# A nanobody on the helices of a bacterial monooxygenase

Let's begin with the surface our binder covers. It belongs to a bacterial antibiotic biosynthesis monooxygenase, and it consists of two helical stretches and a bit of loop, where valines and a tryptophan lie among charged and polar side chains. Every structure and every effect on binding here comes from computation, not from measurement.

Here is the target: MHAVIRHYRGNAQFFDELERRTDEVEQVIRGVPGFVNYVLVRTADGGFSVGVYQDKAGTDESTRVAADWVRQNLPQLTVSPPEVIEGGVILHLGG

And here is the starting binder, a nanobody of 119 residues: QLQLVETGGGLVKPGGSLRLSCVVSGFSVFGFEMAWVRQAPGKELEWVSSIYAILRAIYYEDSVKGRFTISTDNAKNTLYLQMSSLKPEDTAVYYCARMNVRRRRFDYWGQGTQVTVSS

This is the structural model for those sequences.
Amino acid sequence: MHAVIRHYRGNAQFFDELERRTDEVEQVIRGVPGFVNYVLVRTADGGFSVGVYQDKAGTDESTRVAADWVRQNLPQLTVSPPEVIEGGVILHLGG
Amino acid sequence: QLQLVETGGGLVKPGGSLRLSCVVSGFSVFGFEMAWVRQAPGKELEWVSSIYAILRAIYYEDSVKGRFTISTDNAKNTLYLQMSSLKPEDTAVYYCARMNVRRRRFDYWGQGTQVTVSS
Repeated sequence: MHAVIRHYRGNAQFFDELERRTDEVEQVIRGVPGFVNYVLVRTADGGFSVGVYQDKAGTDESTRVAADWVRQNLPQLTVSPPEVIEGGVILHLGG
Repeated sequence: QLQLVETGGGLVKPGGSLRLSCVVSGFSVFGFEMAWVRQAPGKELEWVSSIYAILRAIYYEDSVKGRFTISTDNAKNTLYLQMSSLKPEDTAVYYCARMNVRRRRFDYWGQGTQVTVSS
């Protein structure tokens, strides 16, 4: 398993749109082969996501489709590229 | 309000061509798996073709491969099915539909457009 964090600074409008369109976000993220888990988190200064896929190909594809979705669906917003942190999963606990 | 509206059906002779359109409002076709599904008189629904544009994935049922082309115009939020080399067996009502990836079923459908292939 491989995990990716995408951290987006700034634009509250960006996370307002994501919160309004969570069904679209779910379809895109869950649709990437190898999907395991995902959380999307709003913070005081922006937000971040954590995605878990069966391998690095899945996390890489999820990063590409996230960027493509923003370009296609939110062209009116200036969204800085996220800070990307990724690595192999050493422990995965569900509730 | 989610809405899918199919147009472009009609009567065509065998070997002819038609282009079906599905105009979508309420969501972006780019981010969803979209499909064409057909129902011939007295038969069950038959999946024809799917496109998942953001994943760059396109699929066809075997009997339509090489004759039908699925595509989207994301600026117009529209799904297309270009049909060529039509056969009487292609006679059906054609629906566009949106896949729900979590539930593995189509959750929204258009009203359908009639395609009739006859001499």

Residues are numbered sequentially along each chain, not by an antibody scheme. All three binding loops, CDR1, CDR2 and CDR3, reach the target. Each variant is built from the best design so far, which I'll call the reference, and is compared with it.

## Across the three loops

We start with one substitution in each binder loop: glycine 31 to alanine, alanine 57 to arginine and valine 101 to leucine. The glycine only grazes the target's Gln27 and Val28, and the alanine has no lasting contact. Val101 rests against the target's Gln27 and Arg30, and its backbone hydrogen-bonds to that glutamine.

What these substitutions produce is tighter predicted binding, so this variant becomes the reference. Ala31 now lies against the target's Glu24, Arg57 reaches its Pro33, and the binder's Phe32 picks up target Asp23. Leu101 keeps the backbone bond and the Arg30 contact. The wider footprint may explain the gain, but we can't credit any single substitution.

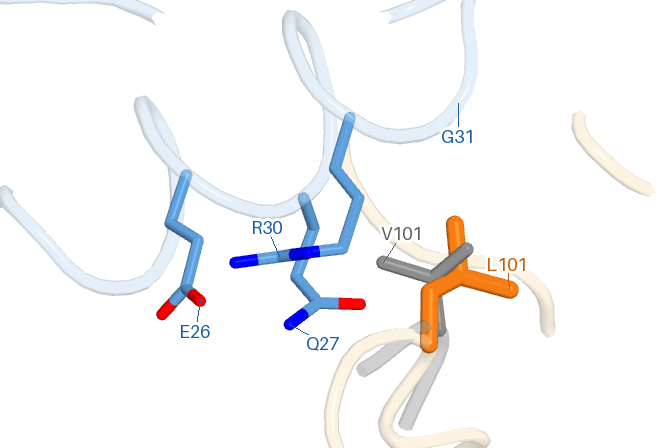
Valine 101 to leucine, with the old side chain in gray, the new one in orange, and target residues Glu26, Gln27, Arg30 and Gly31 in blue. Here and below, any dashes link polar atoms that lie close in one sampled model; some don't hold up in repeat predictions, and the text doesn't count them.

## CDR2 and the patch between the helices

Now take isoleucine 54 to glutamine. The binder's Ile54 nestles among the target's Val28, Val65, Asp68 and Trp69, with a hydrogen bond from its backbone to target Arg64.

The predicted effect on binding, judged against the reference, is a large reduction. No reliable bound structure emerges, so we have no new contacts to inspect. Presumably a polar amide is a poor match for valines and a tryptophan, since it must shed water and gets little in return.

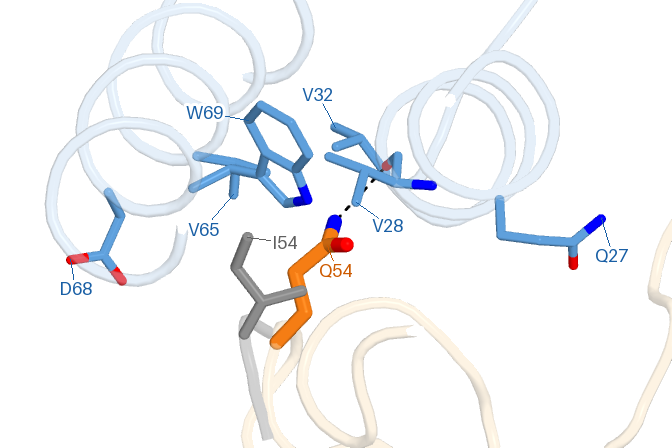
Isoleucine 54 to glutamine, with the target's Val28, Val65, Asp68 and Trp69.

Next we pair isoleucine 54 to leucine with leucine 55 to threonine. Ile54 occupies the patch we just saw, while the binder's Leu55 covers the target's Gly31 and Val32.

The likely effect is that binding gets much weaker, and again the nanobody can't be placed with confidence. Leucine is hydrophobic but branches differently from isoleucine, and threonine is shorter and more polar than the leucine it replaces. Either change could spoil the fit.

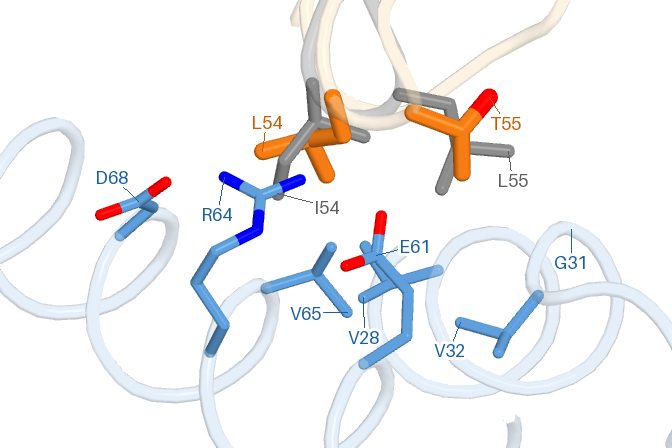
Isoleucine 54 to leucine and leucine 55 to threonine, with the target's Val28, Gly31, Val32, Val65 and Asp68.

## The flanking contacts

This variant combines phenylalanine 30 to arginine, tyrosine 52 to isoleucine and arginine 102 to histidine. In CDR1, Phe30 leans on the target's Asp68 and Gln72. In CDR2, Tyr52 hydrogen-bonds to the backbone of target Gln27 and covers target Gly31. In CDR3, Arg102 lies along the target's Glu26 and Arg30.

The variant leads to a large loss of predicted affinity. It yields no trustworthy complex, and with three contacting residues replaced together, we can't say which matters most.

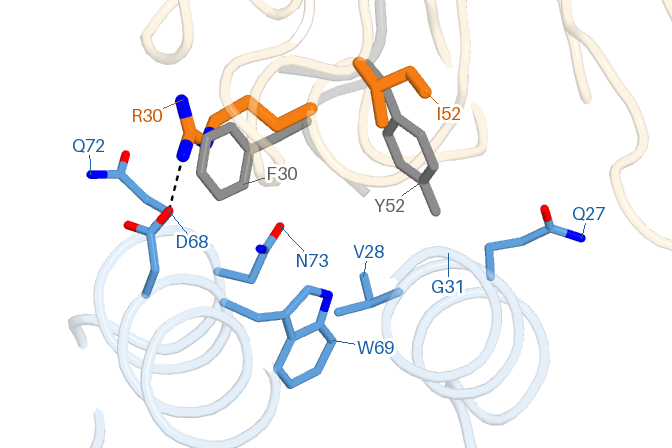
Phenylalanine 30 to arginine and tyrosine 52 to isoleucine, with the target's Gln27, Gly31, Asp68 and Gln72.

Within CDR3, consider asparagine 100 to histidine with leucine 101 to tyrosine. Asn100 just brushes the target's Gln27. Leu101 bonds to that glutamine through its backbone and rests on target Arg30.

Relative to the reference, this pair is likely detrimental to binding. His100 finds no steady partner. Tyr101 touches the target's Glu26 and Arg30 and hydrogen-bonds to the glutamate, but the backbone bond to Gln27 is gone. Perhaps the bulkier side chains shift the loop, at a cost the new bond doesn't repay.

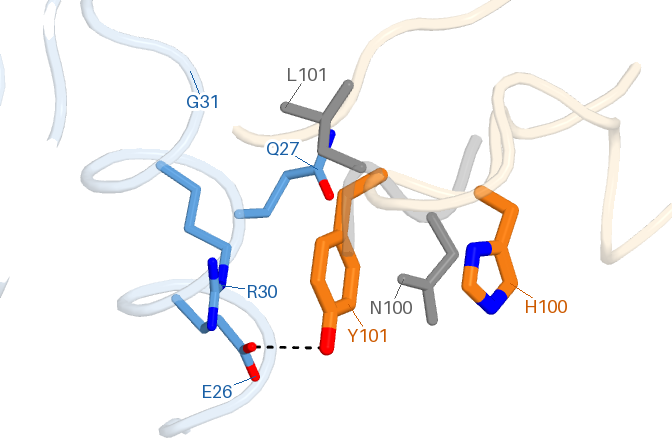
Leucine 101 to tyrosine and asparagine 100 to histidine, with the target's Glu26, Gln27 and Arg30.

## Where the helix meets the target's loop

Back in CDR2, we have leucine 55 to histidine on its own. The leucine, remember, covers the target's Gly31 and Val32 at the end of a helix.

What this substitution produces is tighter modelled binding, and we carry it forward. His55 keeps those contacts, reaches target Val65 and hydrogen-bonds to the backbone of target Val28, although the binder's Arg57 lets go of Pro33. The ring probably helps because it can pack as leucine does while also offering a polar nitrogen to the target's backbone.

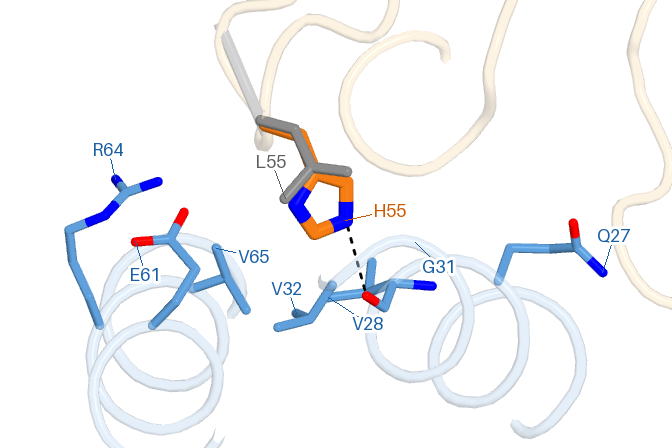
Leucine 55 to histidine, with the target's Val28, Gly31, Val32 and Val65.

## CDR3 and a pair of opposite charges

Now for a charge reversal, arginine 102 to glutamate. In the current reference, the binder's Arg102 lies against the target's Glu26 and Arg30. It forms a salt bridge with the first and sits near the positive charge of the second.

The computed effect on binding, judged against the reference, is a reduction. Glu102 loses both the packing and the salt bridge, and it puts a negative charge near Glu26. We seem to have exchanged one repulsion for another while giving up an attraction.

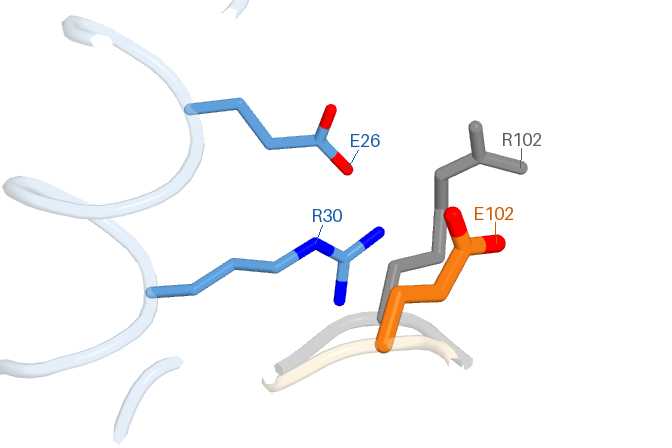
Arginine 102 to glutamate, with the target's Glu26 and Arg30.

What about arginine 102 to asparagine? The same arginine, beside the target's Glu26 and Arg30, now gives way to a neutral side chain.

The likely effect is that binding gets weaker. Asn102 still touches Arg30 but no longer engages Glu26. Taken with the glutamate result, this suggests that arginine's reach and salt bridge outweigh its nearness to another positive charge.

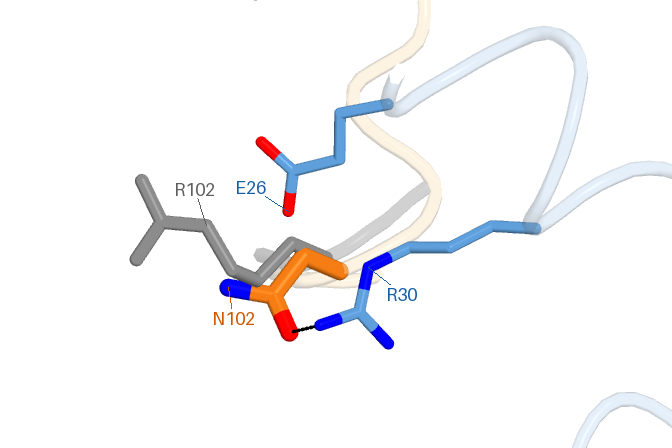
Arginine 102 to asparagine, with the target's Glu26 and Arg30.

## Around the target's Gln27

Here we combine tyrosine 52 to alanine in CDR2 with methionine 99 to phenylalanine in CDR3. At this point Tyr52 hydrogen-bonds to the target's backbone at Gln27 and Val28, while Met99 hardly meets Gln27.

This variant brings a large gain in predicted affinity and becomes the reference. Yet Ala52 has no persistent contact, and Phe99 only skims Gln27. The binder's His55 now packs against target Val28 and leaves Val65. These contacts don't explain so large a gain. Removing the tyrosine may let CDR2 settle, or phenylalanine may brace the loops, but neither substitution is tested alone.

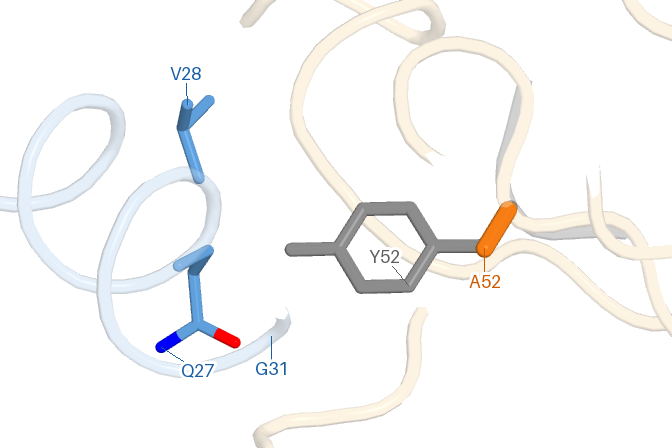
Tyrosine 52 to alanine, with the target's Gln27, Val28 and Gly31.

Over in CDR1, we have phenylalanine 32 to histidine. The phenyl ring lies across the target's Asp23, Glu24 and Gln27.

Relative to the reference, this substitution is likely harmful to binding. His32 keeps Glu24 and Gln27 but loses Asp23. The binder's Asn74 gains a hydrogen bond to target Gln72, while the backbone of binder Ser28 loses its bond to Glu24. A smaller, more polar ring may support CDR1 less well against the helix.

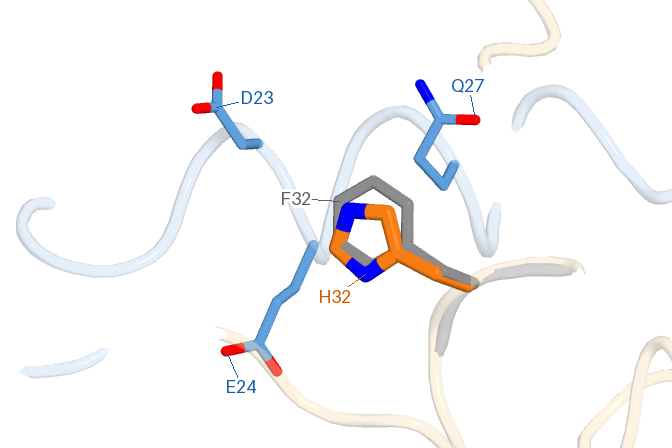
Phenylalanine 32 to histidine, with the target's Asp23, Glu24 and Gln27.

## CDR2 and CDR3 together

Next come arginine 57 to alanine, asparagine 100 to aspartate and arginine 102 to tyrosine. In the reference, Arg57 hydrogen-bonds to the backbone of target Gly31, Asn100 grazes target Gln27, and Arg102 lies along the target's Glu26 and Arg30, keeping its salt bridge.

What this set produces is weaker predicted binding. Asp100 gains a hydrogen bond to Gln27, and Tyr102 preserves the packing without the salt bridge. Ala57 falls out of contact, and the binder's Arg56 loses its own salt bridge to target Asp68. The lost polar interactions plausibly outweigh the new one.

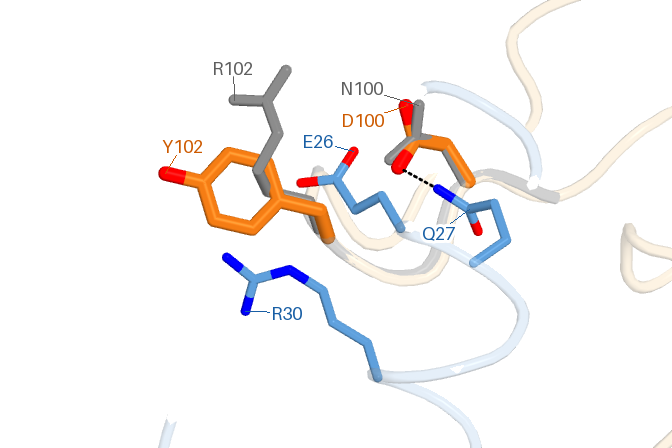
Arginine 102 to tyrosine and asparagine 100 to aspartate, with the target's Glu26, Gln27 and Arg30.

Arginine 102 to tyrosine appears again, now with isoleucine 54 to aspartate and histidine 55 to glutamine. Arg102 pairs with target Glu26, Ile54 fills the hydrophobic patch, and His55 bonds to the backbone of target Val28.

The expected effect on binding, against the reference, is a steep reduction, and no dependable bound arrangement is found. Putting a charge among the target's valines is a reasonable suspect, given the result with glutamine at 54, though the other substitutions may contribute.

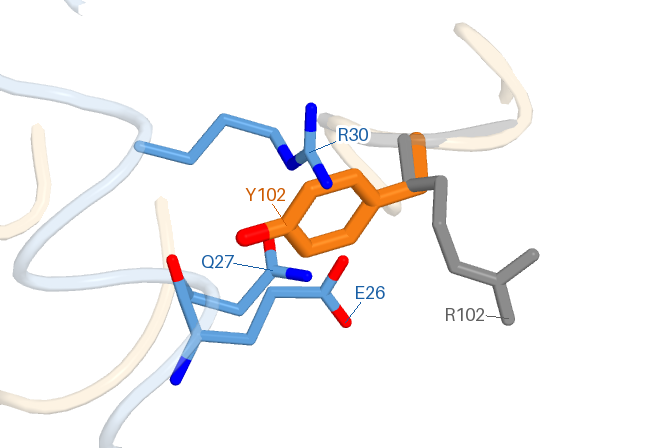
Arginine 102 to tyrosine, with the variant laid onto the reference's pose beside the target's Glu26, Gln27 and Arg30.

## CDR1 and CDR2 along the helices

Now consider phenylalanine 32 to tyrosine, which adds a hydroxyl to the binder's ring over the target's Asp23, Glu24 and Gln27.

The likely effect is that binding gets neither appreciably stronger nor weaker, so the reference keeps phenylalanine. Tyr32 holds Glu24 and Gln27 and loses Asp23, just as histidine does. That lost contact alone therefore can't explain the histidine result, and ring size or hydrophobicity seems the better explanation.

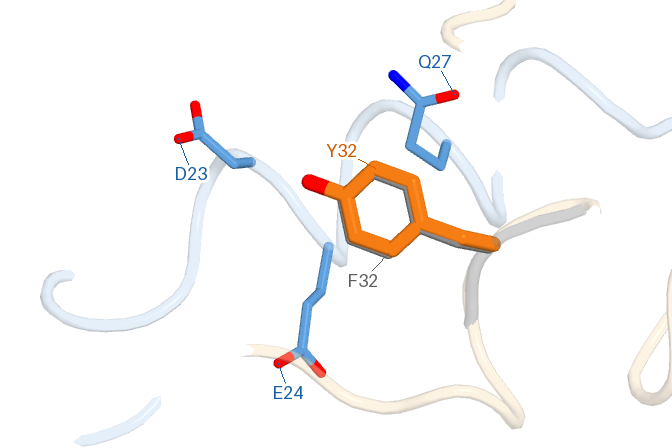
Phenylalanine 32 to tyrosine, with the target's Asp23, Glu24 and Gln27.

Then we have histidine 55 to lysine. The binder's histidine sits against the target's Val28, Gly31 and Val32, with its hydrogen bond to the Val28 backbone.

This variant gives a large loss of predicted affinity. Lys55 retains only Gly31. Its neighbours suffer too, as Arg56 stops packing against target Arg64 and Arg57 loses its bond to target Gly31. A flexible, charged chain apparently can't fill a site that accepts leucine and favors histidine.

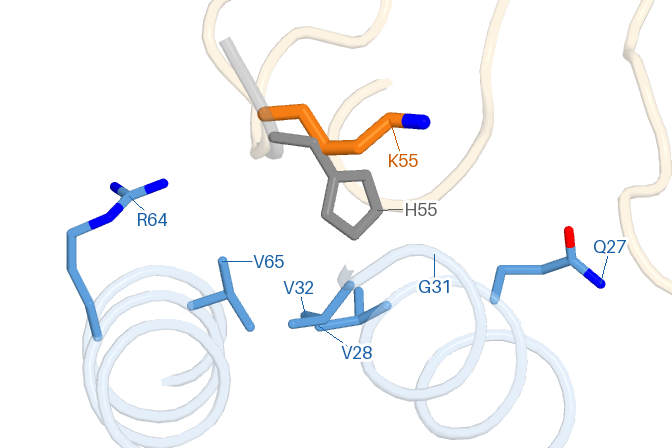
Histidine 55 to lysine, with the target's Val28, Gly31, Val32 and Arg64.

In CDR1, take serine 28 to lysine. The serine links both helices, hydrogen-bonding to target Glu24 through its backbone and to target Asn73 through its side chain.

Relative to the reference, the substitution is likely unfavorable for binding. Lys28 rests against Glu24, but the hydrogen bonds disappear and no salt bridge replaces them. A small hydroxyl side chain seems to suit this spot better.

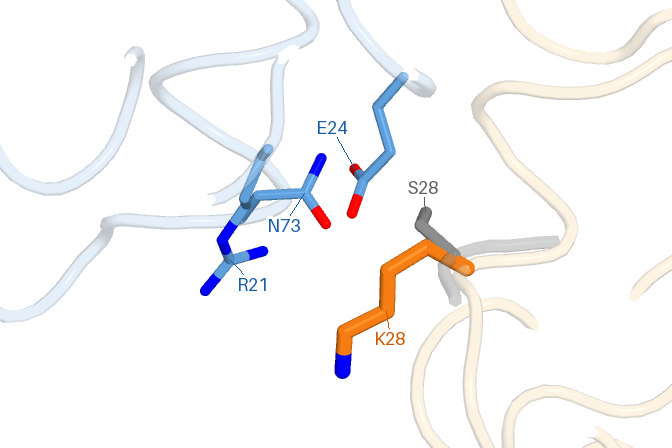
Serine 28 to lysine, with the target's Arg21, Glu24 and Asn73.

Another variant joins phenylalanine 32 to isoleucine, arginine 56 to leucine and arginine 57 to lysine. Phe32 covers the target's Asp23, Glu24 and Gln27. Arg56 lies against target Arg64, despite their like charges, and forms a salt bridge with target Asp68. Arg57 bonds to the backbone of target Gly31.

What these substitutions produce is much weaker computed binding. Ile32 keeps the ring's partners, but Leu56 loses steady contact and Lys57 merely brushes the target's Gly31 and Pro33. New interactions appear, including a salt bridge from binder Arg98 to target Asp23, while the binder's Ile54 and Leu101 lose their backbone hydrogen bonds. This suggests a shift across the interface, which we can't assign to one substitution.

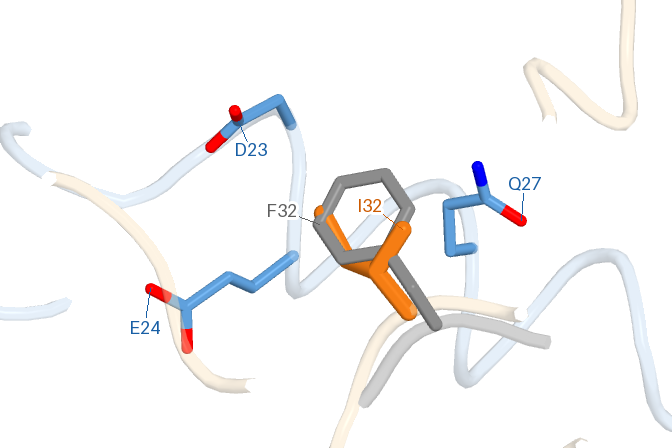
Phenylalanine 32 to isoleucine, with the target's Asp23, Glu24 and Gln27.

## What this surface wants

The best design overall carries glycine 31 to alanine, tyrosine 52 to alanine, leucine 55 to histidine, alanine 57 to arginine, methionine 99 to phenylalanine and valine 101 to leucine. It is predicted to bind far better than the start, and its interface is modelled with confidence.

Here is its sequence: QLQLVETGGGLVKPGGSLRLSCVVSGFSVFAFEMAWVRQAPGKELEWVSSIAAIHRRIYYEDSVKGRFTISTDNAKNTLYLQMSSLKPEDTAVYYCARFNLRRRRFDYWGQGTQVTVSS

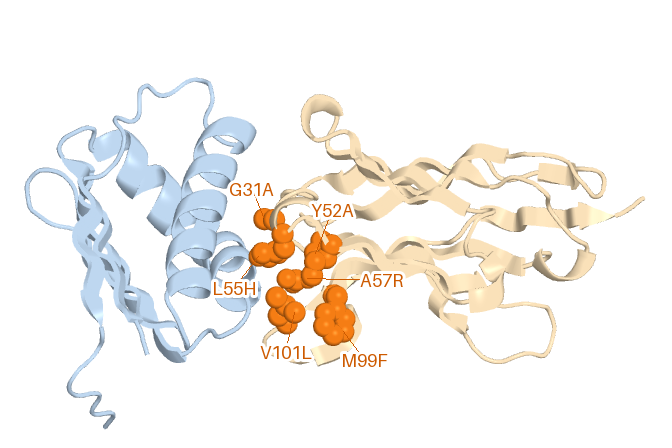
The whole final complex, with the target in pale blue, the binder in pale orange, and the side chains that differ from the start as orange spheres.

So what do the predictions favor? At the center, they favor the binder's Ile54 against the target's valines and tryptophan, with His55 beside it both packing and bonding to the target's backbone. Around these, they favor arginines at binder positions 56, 57 and 102, reaching the target's Asp68, Gly31 backbone and Glu26 respectively, though only 102 is tested alone.

In CDR1, they favor serine at 28 and phenylalanine or tyrosine at 32. The binder's Phe30, Ala31 and Leu101 add packing, but their evidence comes from combined substitutions. So does the case for a small residue at 52 together with phenylalanine at 99.

The predictions argue against a polar residue at binder position 54, lysine at 28 or 55, histidine at 32, and glutamate or asparagine at 102. They also caution against judging a substitution by a hydrogen bond alone, since a variant here can gain one and be predicted weaker, or give some up and be predicted much stronger.